The target is the HTH-type transcriptional regulator CymR from Planctomycetota.

Target sequence: MIYSNACAYAIRAMTRLAMLRPDGYVLLDELCEGSDLPRHFVAKIFQDLVRKGLLTSAKGRGGGFALARRPHEIRLLDIMEVVDGTRGLEKCVVGMAECNSEQPCPLHDKWAPIRDELNEFLEGTTLDQMSETLLRKLEMLGTPVPSLTRESKPFKRDENEAASSADTPSEPMH

Starting binder sequence: GKETRDAKFLLEIMFDIFLAAGGKAGRFPDRDIKAFESFVEMLSAEHKNDPEVLAAAKTVLEAYHKIAKAVNQ

Co-folded model of the target and the binder:
């Protein structure tokens, strides 16, 4: 496969997060409810995204996960890099383990141009473009757009960033 | 099971990717349409014994064709 199932889940979960609340916290239960996103898998992936700075998390009631950057600042490539690294582009698109140039699967040569087009798109696509496209898809298909029923914790992303900046040294040397 | 869910997730993300390409360009070129058709055909062959995957693949392909036709008009 061009991308792992983990990467596919990450992209879809991040797109859904951006749709539900681009500037607030969402609990994993809220994110996964009404979808087939596997909670345990998404939890692991989201912790990696927090470590890499694409998400932030908050403890306590009303906490959860939030985008650390605006959706237009998060590329699909950034998500892919966290989950799979950049080496996924060299794999067989359907995950056939023995597919290579000396023993190609029946679809090996058909997939190279398709893979190249997909990789080019993924390199140039941001999360806001994905969430807008998802919204248009739901509208064209007549599918209800999900909405959250609970309010986010009343804290802001800037408050967390201000706490992080408190680590700036005030002295020239220590 | 798990294989069924993973295949249906892959269908959904690839559908969204190909839709975004057409939405961004304002049209769906024949090359992209054929590429998506080939992807769905290949996934269906890999899961030929899974009727849930086959039904999802058919639904996704029909939705893609409907949207691509509407955009290209």
């Amino acid at each position: 496969m061009i991308y792992s199932n983990a990467c596919a889940y990450a992209i879809r979960a991040m797109t859904r997060l951006a749709m539900l609340r681009p500037d607030g916290y969402v609990l994993l239960d809220e994110l996964c409810e009404g979808s087939d996103l596997p909670r345990h898998f998404v939890a692991k992936i989201f912790q990696d995204l927090v470590r890499k700075g694409l998400l932030t998390s908050a403890k306590g009631r009303g906490g959860g996960f939030a985008l650390a950057r605006r959706p237009h600042e998060i590329r699909l490539l950034d998500i892919m890099e966290v989950v799979d690294g950049t080496r996924g582009l060299e794999k067989c698109v359907v995950g056939m383990a023995e597919c290579n140039s000396e023993q190609p699967c029946p679809l090996h040569d058909k997939w190279a141009p398709i893979r190249d087009e997909l990789n080019e798109f993924l390199e140039g696509t941001t999360l806001d473009q994905m969430s807008e496209t998802l919204l248009r898809k739901l509208e064209m298909l007549g599918t209800p757009v999900p909405s959250l029923t609970r309010e986010s914790k009343p804290f802001k992303r800037d408050e967390n960033e201000a706490a992080s900046s408190a680590d700036t040294p005030s002295e020239p040397m220590h | 099971g798990k294989e069924t869910r993973d295949a249906k997730f892959l269908l959904e993300i690839m559908f969204d990717i190909f839709l975004a390409a057409g939405g961004k360009a304002g049209r769906f070129p024949d090359r992209d349409i054929k590429a998506f058709e080939s992807f769905v055909e290949m996934l269906s062959a890999e899961h030929k014994n899974d009727p849930e995957v086959l039904a999802a693949a058919k639904t996704v392909l029909e939705a893609y064709h409907k949207i691509a036709k509407a955009v290209n008009q």

All structures and outcomes described here are computed predictions, and none has been measured in an experiment.

## Variant 1: p.Glu12Arg

With p.Glu12Arg, in the binder's first helix, predicted affinity falls. Binder Glu12 forms a salt bridge with target Lys137, whereas the arginine cannot be placed reliably, so its contacts are unknown. A likely cause is that the charge reversal turns attraction to the lysine into repulsion. The starting design remains the parent sequence.

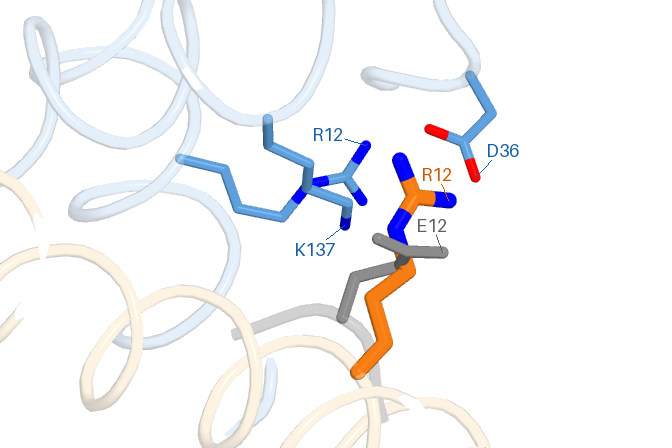
The p.Glu12Arg site near target Arg12, Asp36 and Lys137, with the old side chain in gray, the new one in orange and target residues in blue. These views use one predicted model apiece and draw its polar contacts as dashes; the description keeps to bonds found in a majority of the models.

## Variant 2: p.Glu12Asp

Shortening the same side chain with p.Glu12Asp leaves computed binding about level. The aspartate pairs with target Arg12 instead of Lys137, but also lies near the like-charged target Asp36. Elsewhere, binder Lys24 meets target Gln129, and binder Met42 leaves target Leu107. One salt bridge appears to stand in for another, suggesting that negative charge matters more here than the exact partner. The parent sequence keeps Glu12.

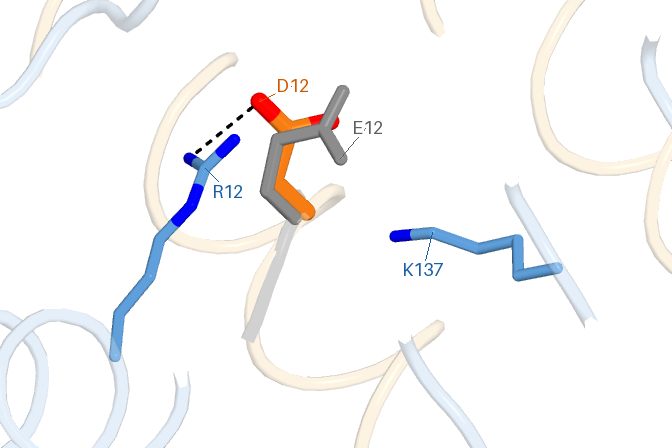
The p.Glu12Asp substitution with target Arg12 and Lys137.

## Variant 3: p.Phe9Leu and p.Phe39Asp

Combining p.Phe9Leu in the first helix with p.Phe39Asp in the second makes little difference to predicted affinity. Binder Phe9 lies against target Tyr9, Arg12 and Leu37, while leucine touches target Asn5 and Tyr9. Binder Phe39 rests on target Trp111, while aspartate meets target Ile114 and brings its negative charge close to Glu117.

Binder Leu43 and Glu46 take over contact with target Trp111, and binder Arg31 loses its salt bridge to target Glu117. The substitutions could each be neutral or could offset one another. Neither is kept.

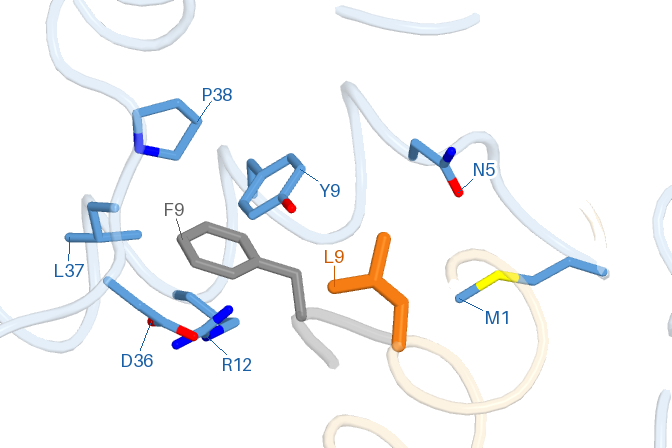
The p.Phe9Leu site among target residues including Asn5, Tyr9, Arg12 and Leu37.

## Variant 4: p.Phe9Ser

The variant carrying p.Phe9Ser is expected to be a much stronger binder. Serine gives up the ring's packing against target Arg12 and Leu37, stays against target Tyr9, and forms a hydrogen bond to that arginine. A small hydroxyl group probably suits this charged neighbor better than a bulky hydrophobic ring does. This variant becomes the parent sequence.

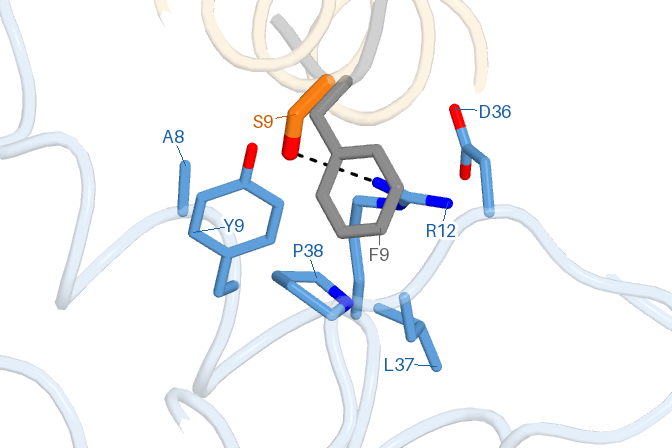
A view of p.Phe9Ser with target Tyr9, Arg12, Leu37 and their neighbors.

## Variant 5: p.Ser9Phe and p.Asp32Ala

When p.Ser9Phe is paired with p.Asp32Ala in the second helix, computed binding goes down sharply. The ring lies against target Ala8, Tyr9 and Arg12, but the serine's hydrogen bond is gone, as are those from binder Asp6 to target Asn5 and Tyr9. Binder Ala32 removes a negative charge near target Glu117 and only grazes that residue and Phe121.

Variant 4 points to the phenylalanine as the likely cause, although the alanine's own effect is not isolated. The parent sequence retains Ser9 and Asp32.

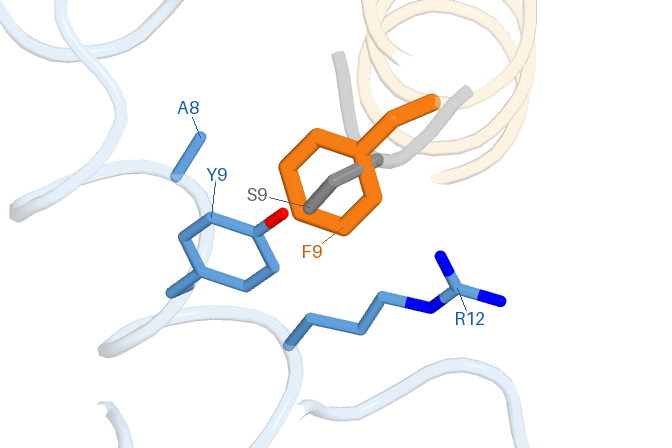
The p.Ser9Phe substitution beside target Ala8, Tyr9 and Arg12.

## Variant 6: p.Ser9Ala

With p.Ser9Ala, predicted affinity falls. Alanine still touches target Tyr9 but has no hydroxyl to bond with target Arg12. Because that group is the only difference between the side chains, the result suggests that serine contributes through its hydrogen bond and that small size alone is insufficient. Binder Ser9 stays.

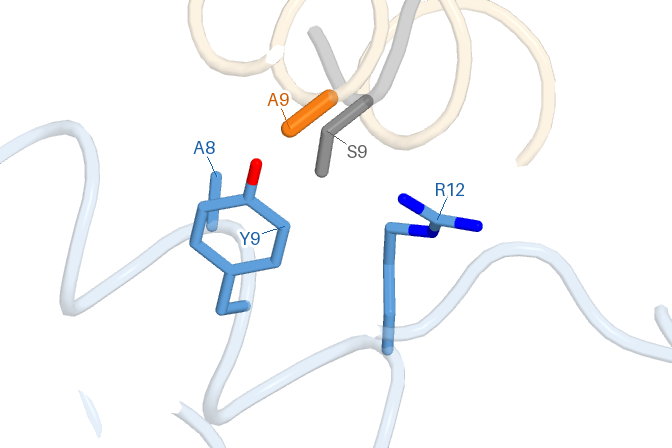
Target Ala8, Tyr9 and Arg12 around p.Ser9Ala.

## Variant 7: p.Leu10Gln and p.Ala63Gln

With p.Leu10Gln in the first helix and p.Ala63Gln in the third, computed binding goes up. Binder Leu10 only brushes target Val93. Glutamine instead engages the target's N-terminal segment, lying against Met1 and Tyr3 and hydrogen bonding to Asn5 and the backbone of Tyr3 and Ser4. An amide can both donate and accept hydrogen bonds, which suits an exposed loop backbone.

Binder Gln63 settles against target Leu141, which alanine scarcely reaches. Binder Ile13 also gains contact with target Ala8, and binder Met14 with target Tyr3. This comparison alone cannot divide the credit, and both substitutions enter the parent sequence.

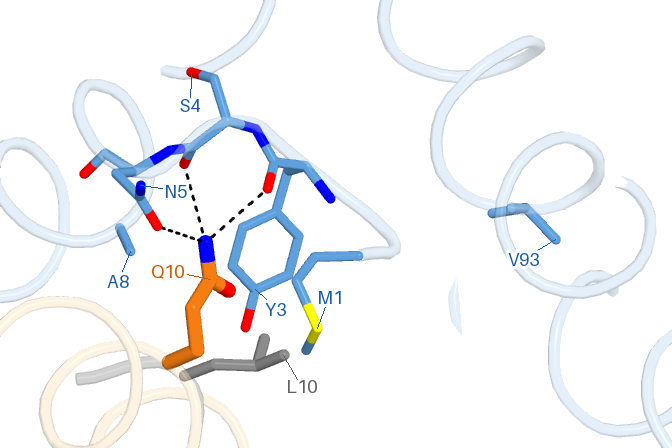
The p.Leu10Gln site with target residues including Met1, Tyr3, Ser4, Asn5 and Val93.

## Variant 8: p.Gln10Leu

The reversion p.Gln10Leu leaves predicted affinity essentially unchanged. Leucine loses the glutamine's hydrogen bonds but now rests against target Ile2 and Tyr3. Among other shifts, binder Phe39 reaches target Ile2 and binder Glu41 forms a salt bridge with target Lys110, which may compensate.

Since this variant still has binder Gln63, it suggests that the previous gain owes more to that residue than to the conspicuous hydrogen bonds of Gln10. The parent sequence keeps both glutamines.

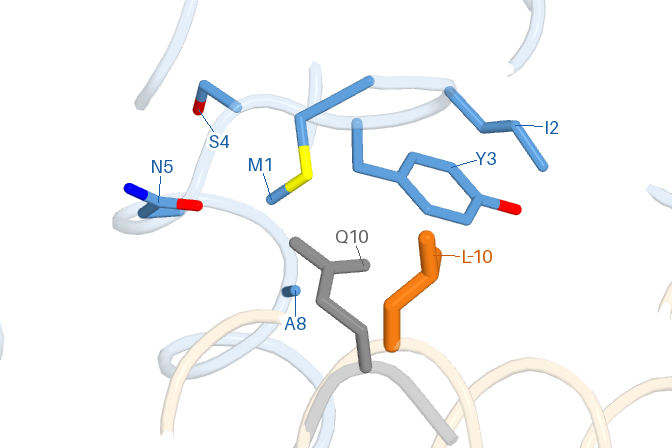
The p.Gln10Leu substitution alongside target Met1 through Asn5 and Ala8.

## Variant 9: p.Ser9Trp

The p.Ser9Trp variant is expected to be a much weaker binder. Tryptophan keeps contact with target Tyr9 and extends to Asp36 and Pro38, hydrogen bonding to the aspartate. However, the bond to target Arg12 disappears, and binder Gln10 loses its hold on target Tyr3. As with phenylalanine, the contacts of a large ring seem a poor exchange for those of serine. The substitution is dropped.

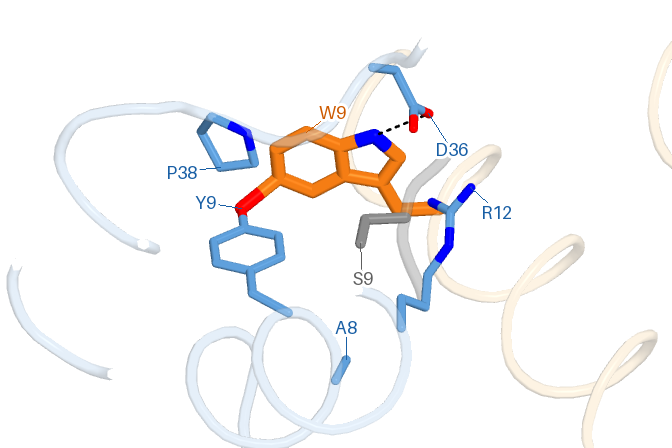
A view of p.Ser9Trp with target Ala8, Tyr9, Arg12, Asp36 and Pro38.

## Variant 10: p.Gln10Arg

After p.Gln10Arg, computed binding holds about steady. Arginine retains contact with target Met1 but loses the hydrogen bonds to target Tyr3, Ser4 and Asn5. Amide, hydrophobic and basic side chains thus fare similarly here, perhaps because the end of the target chain can adapt to each. Gln10 remains in the parent sequence.

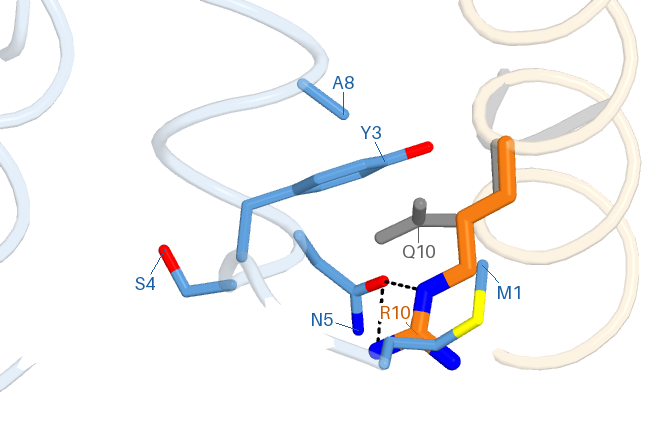
The p.Gln10Arg site near target Met1, Tyr3, Ser4, Asn5 and Ala8.

## Variant 11: p.Asp16Glu

Lengthening a first-helix acid with p.Asp16Glu has no clear effect on predicted affinity. Both side chains lie against target Lys137 and form a salt bridge with it, so the flexible lysine apparently accommodates either length. Binder Met14 loses contact with target Tyr3, and binder Lys24 its bond to the backbone of target Gly124, at no evident cost. The parent sequence keeps Asp16.

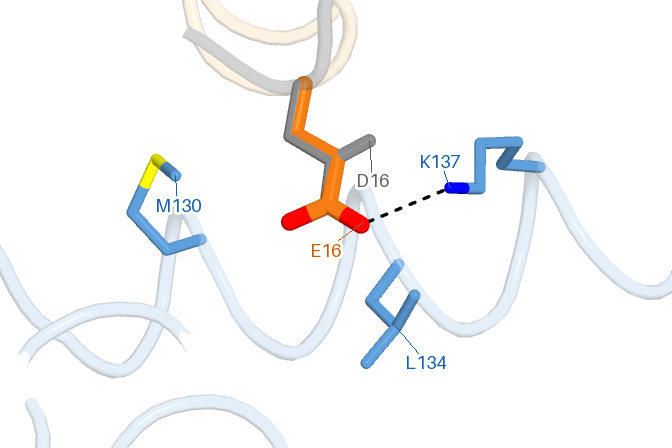
Target Met130, Leu134 and Lys137 around p.Asp16Glu.

## Variant 12: p.Gly23Phe

With p.Gly23Phe, late in the first helix, predicted affinity rises substantially. Glycine makes no consistent contact with the target, whereas phenylalanine lies across Thr133, Arg136 and Met140 on one face of a target helix. The ring probably helps by covering nonpolar surface, such as the threonine's methyl group, the arginine's aliphatic stem and the methionine side chain. Replacing glycine may also steady the binder helix.

The backbone of binder Asp6 gains a hydrogen bond to target Tyr9, while binder Met14 and Lys24 lose the same contacts as in variant 11. Phe23 joins the parent sequence.

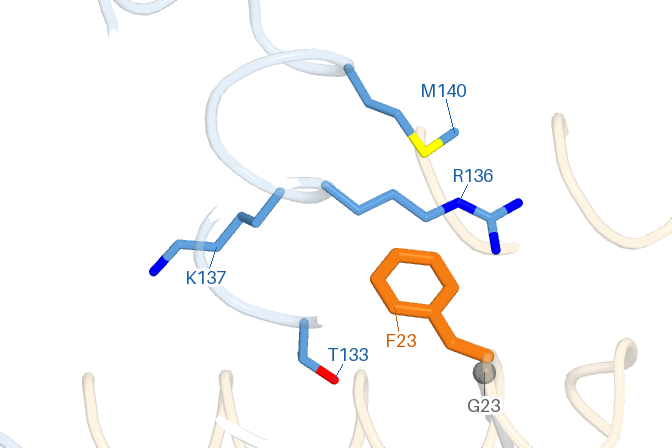
The p.Gly23Phe substitution with target Thr133, Arg136, Lys137 and Met140.

## Variant 13: p.Ile13Ala

Trimming the middle of the first helix with p.Ile13Ala makes computed binding go up. Isoleucine contacts target Ala8, Ile11 and Arg12, and alanine exchanges Ile11 for Tyr3. Nearby, binder Met14 gains contact with target Tyr3, binder Ile17 with target Leu76, and binder Phe18 with target Phe121.

The smaller side chain may let the helix seat more closely, outweighing the loss of backbone hydrogen bonds from binder Arg5 and Asp6 to target Tyr9 and of contact between binder Ala20 and target Phe121. Ala13 is carried forward.

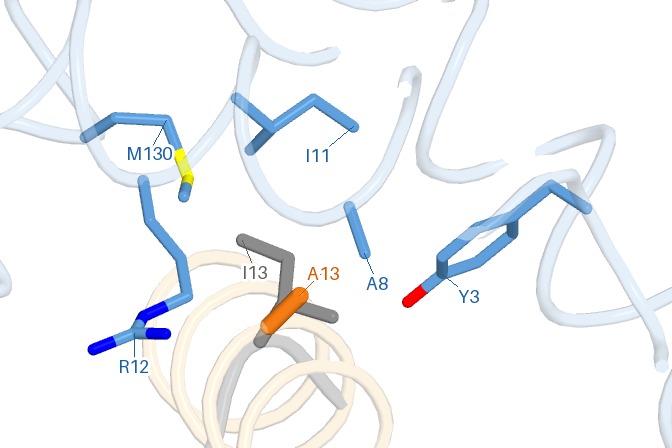
The p.Ile13Ala site among target Tyr3, Ala8, Ile11, Arg12 and Met130.

## Variant 14: p.Arg31Lys

The second-helix substitution p.Arg31Lys is expected to give a binder of similar strength. Like arginine, lysine rests against target Glu117 and forms a salt bridge with it, consistent with the level outcome. The parent sequence retains Arg31.

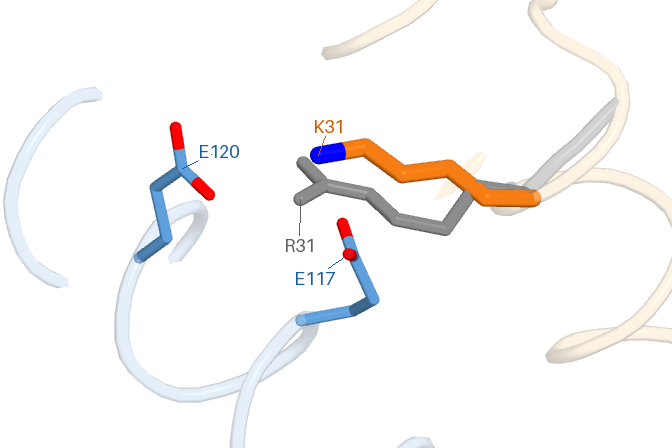
A view of p.Arg31Lys with target Glu117 and Glu120.

## Variant 15: p.Gln63Val

With p.Gln63Val in the third helix, predicted affinity stays about the same. Both side chains contact target Leu141, suggesting that reaching the leucine matters more than having an amide. Binder Phe39 gains contact with target Met1, while binder Phe23 leaves target Met140 and binder Ile67 leaves target Leu141. The valine is not adopted.

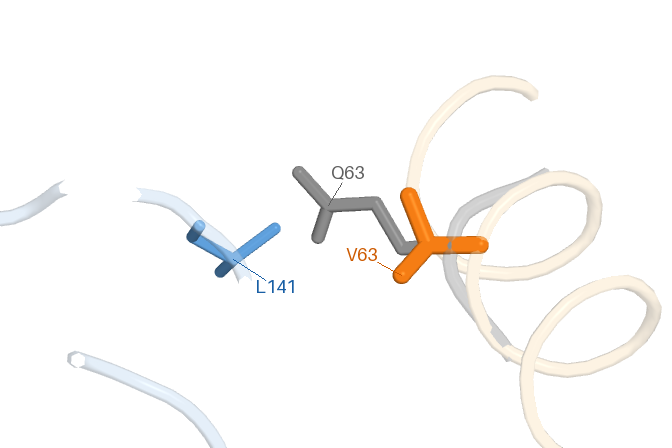
The p.Gln63Val substitution next to target Leu141.

## Variant 16: p.Arg31Ala

Removing a positive charge with p.Arg31Ala leaves computed binding roughly where it is. Alanine hardly reaches target Glu117 and cannot form the arginine's salt bridge. That pairing therefore seems to contribute little, possibly because water competes for both charges. The parent sequence is unchanged.

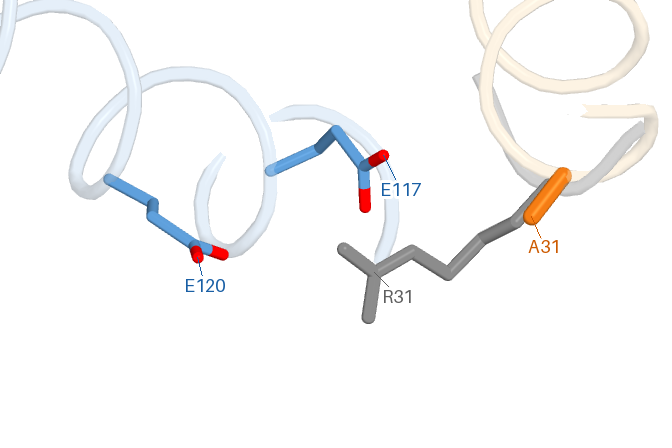
Target Glu117 and Glu120 beside p.Arg31Ala.

## Best design

Variant 13 is the best overall, carrying p.Phe9Ser, p.Leu10Gln, p.Ile13Ala, p.Gly23Phe and p.Ala63Gln. It is expected to be a much stronger binder than the starting design, and its interface is predicted with confidence.

Final binder sequence: GKETRDAKSQLEAMFDIFLAAGFKAGRFPDRDIKAFESFVEMLSAEHKNDPEVLAAAKTVLEQYHKIAKAVNQ

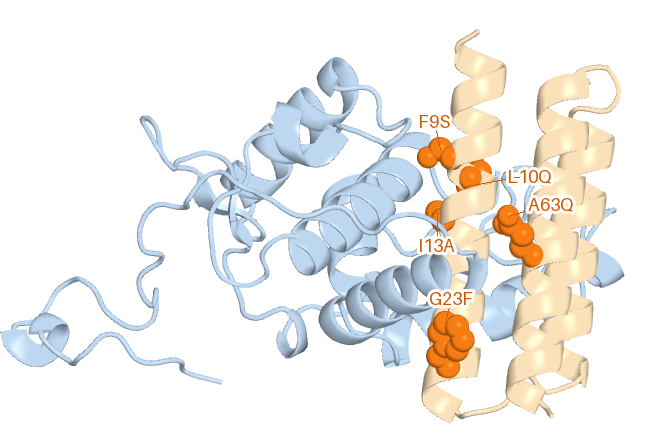
The whole final complex, with the target in pale blue, the binder in pale orange and side chains that differ from the start as orange spheres.

## What the predictions favor

The binder's first helix carries most of the modelled interface. Its Met14, Ile17, Phe18 and Ala21 cover a hydrophobic patch formed by target Tyr3, Leu76, Leu118 and Phe121, and its Asp6 hydrogen bonds to target Asn5 and Tyr9, although no variant tests these positions. From the second helix, binder Phe39 and Met42 meet target Ile114 and Trp111.

The predictions most clearly favor a small hydrogen-bonding serine at binder position 9, facing target Arg12, and a phenylalanine at position 23, across target Thr133, Arg136 and Met140. They also prefer alanine to isoleucine at position 13. Either acid suits binder positions 12 and 16, near target Arg12 and Lys137, and position 63 probably benefits from a side chain that reaches target Leu141. Binder positions 10 and 31 tolerate varied chemistry despite their polar contacts. For predicted affinity, the things to avoid are a large aromatic residue or loss of the hydroxyl at position 9, and a positive charge at position 12.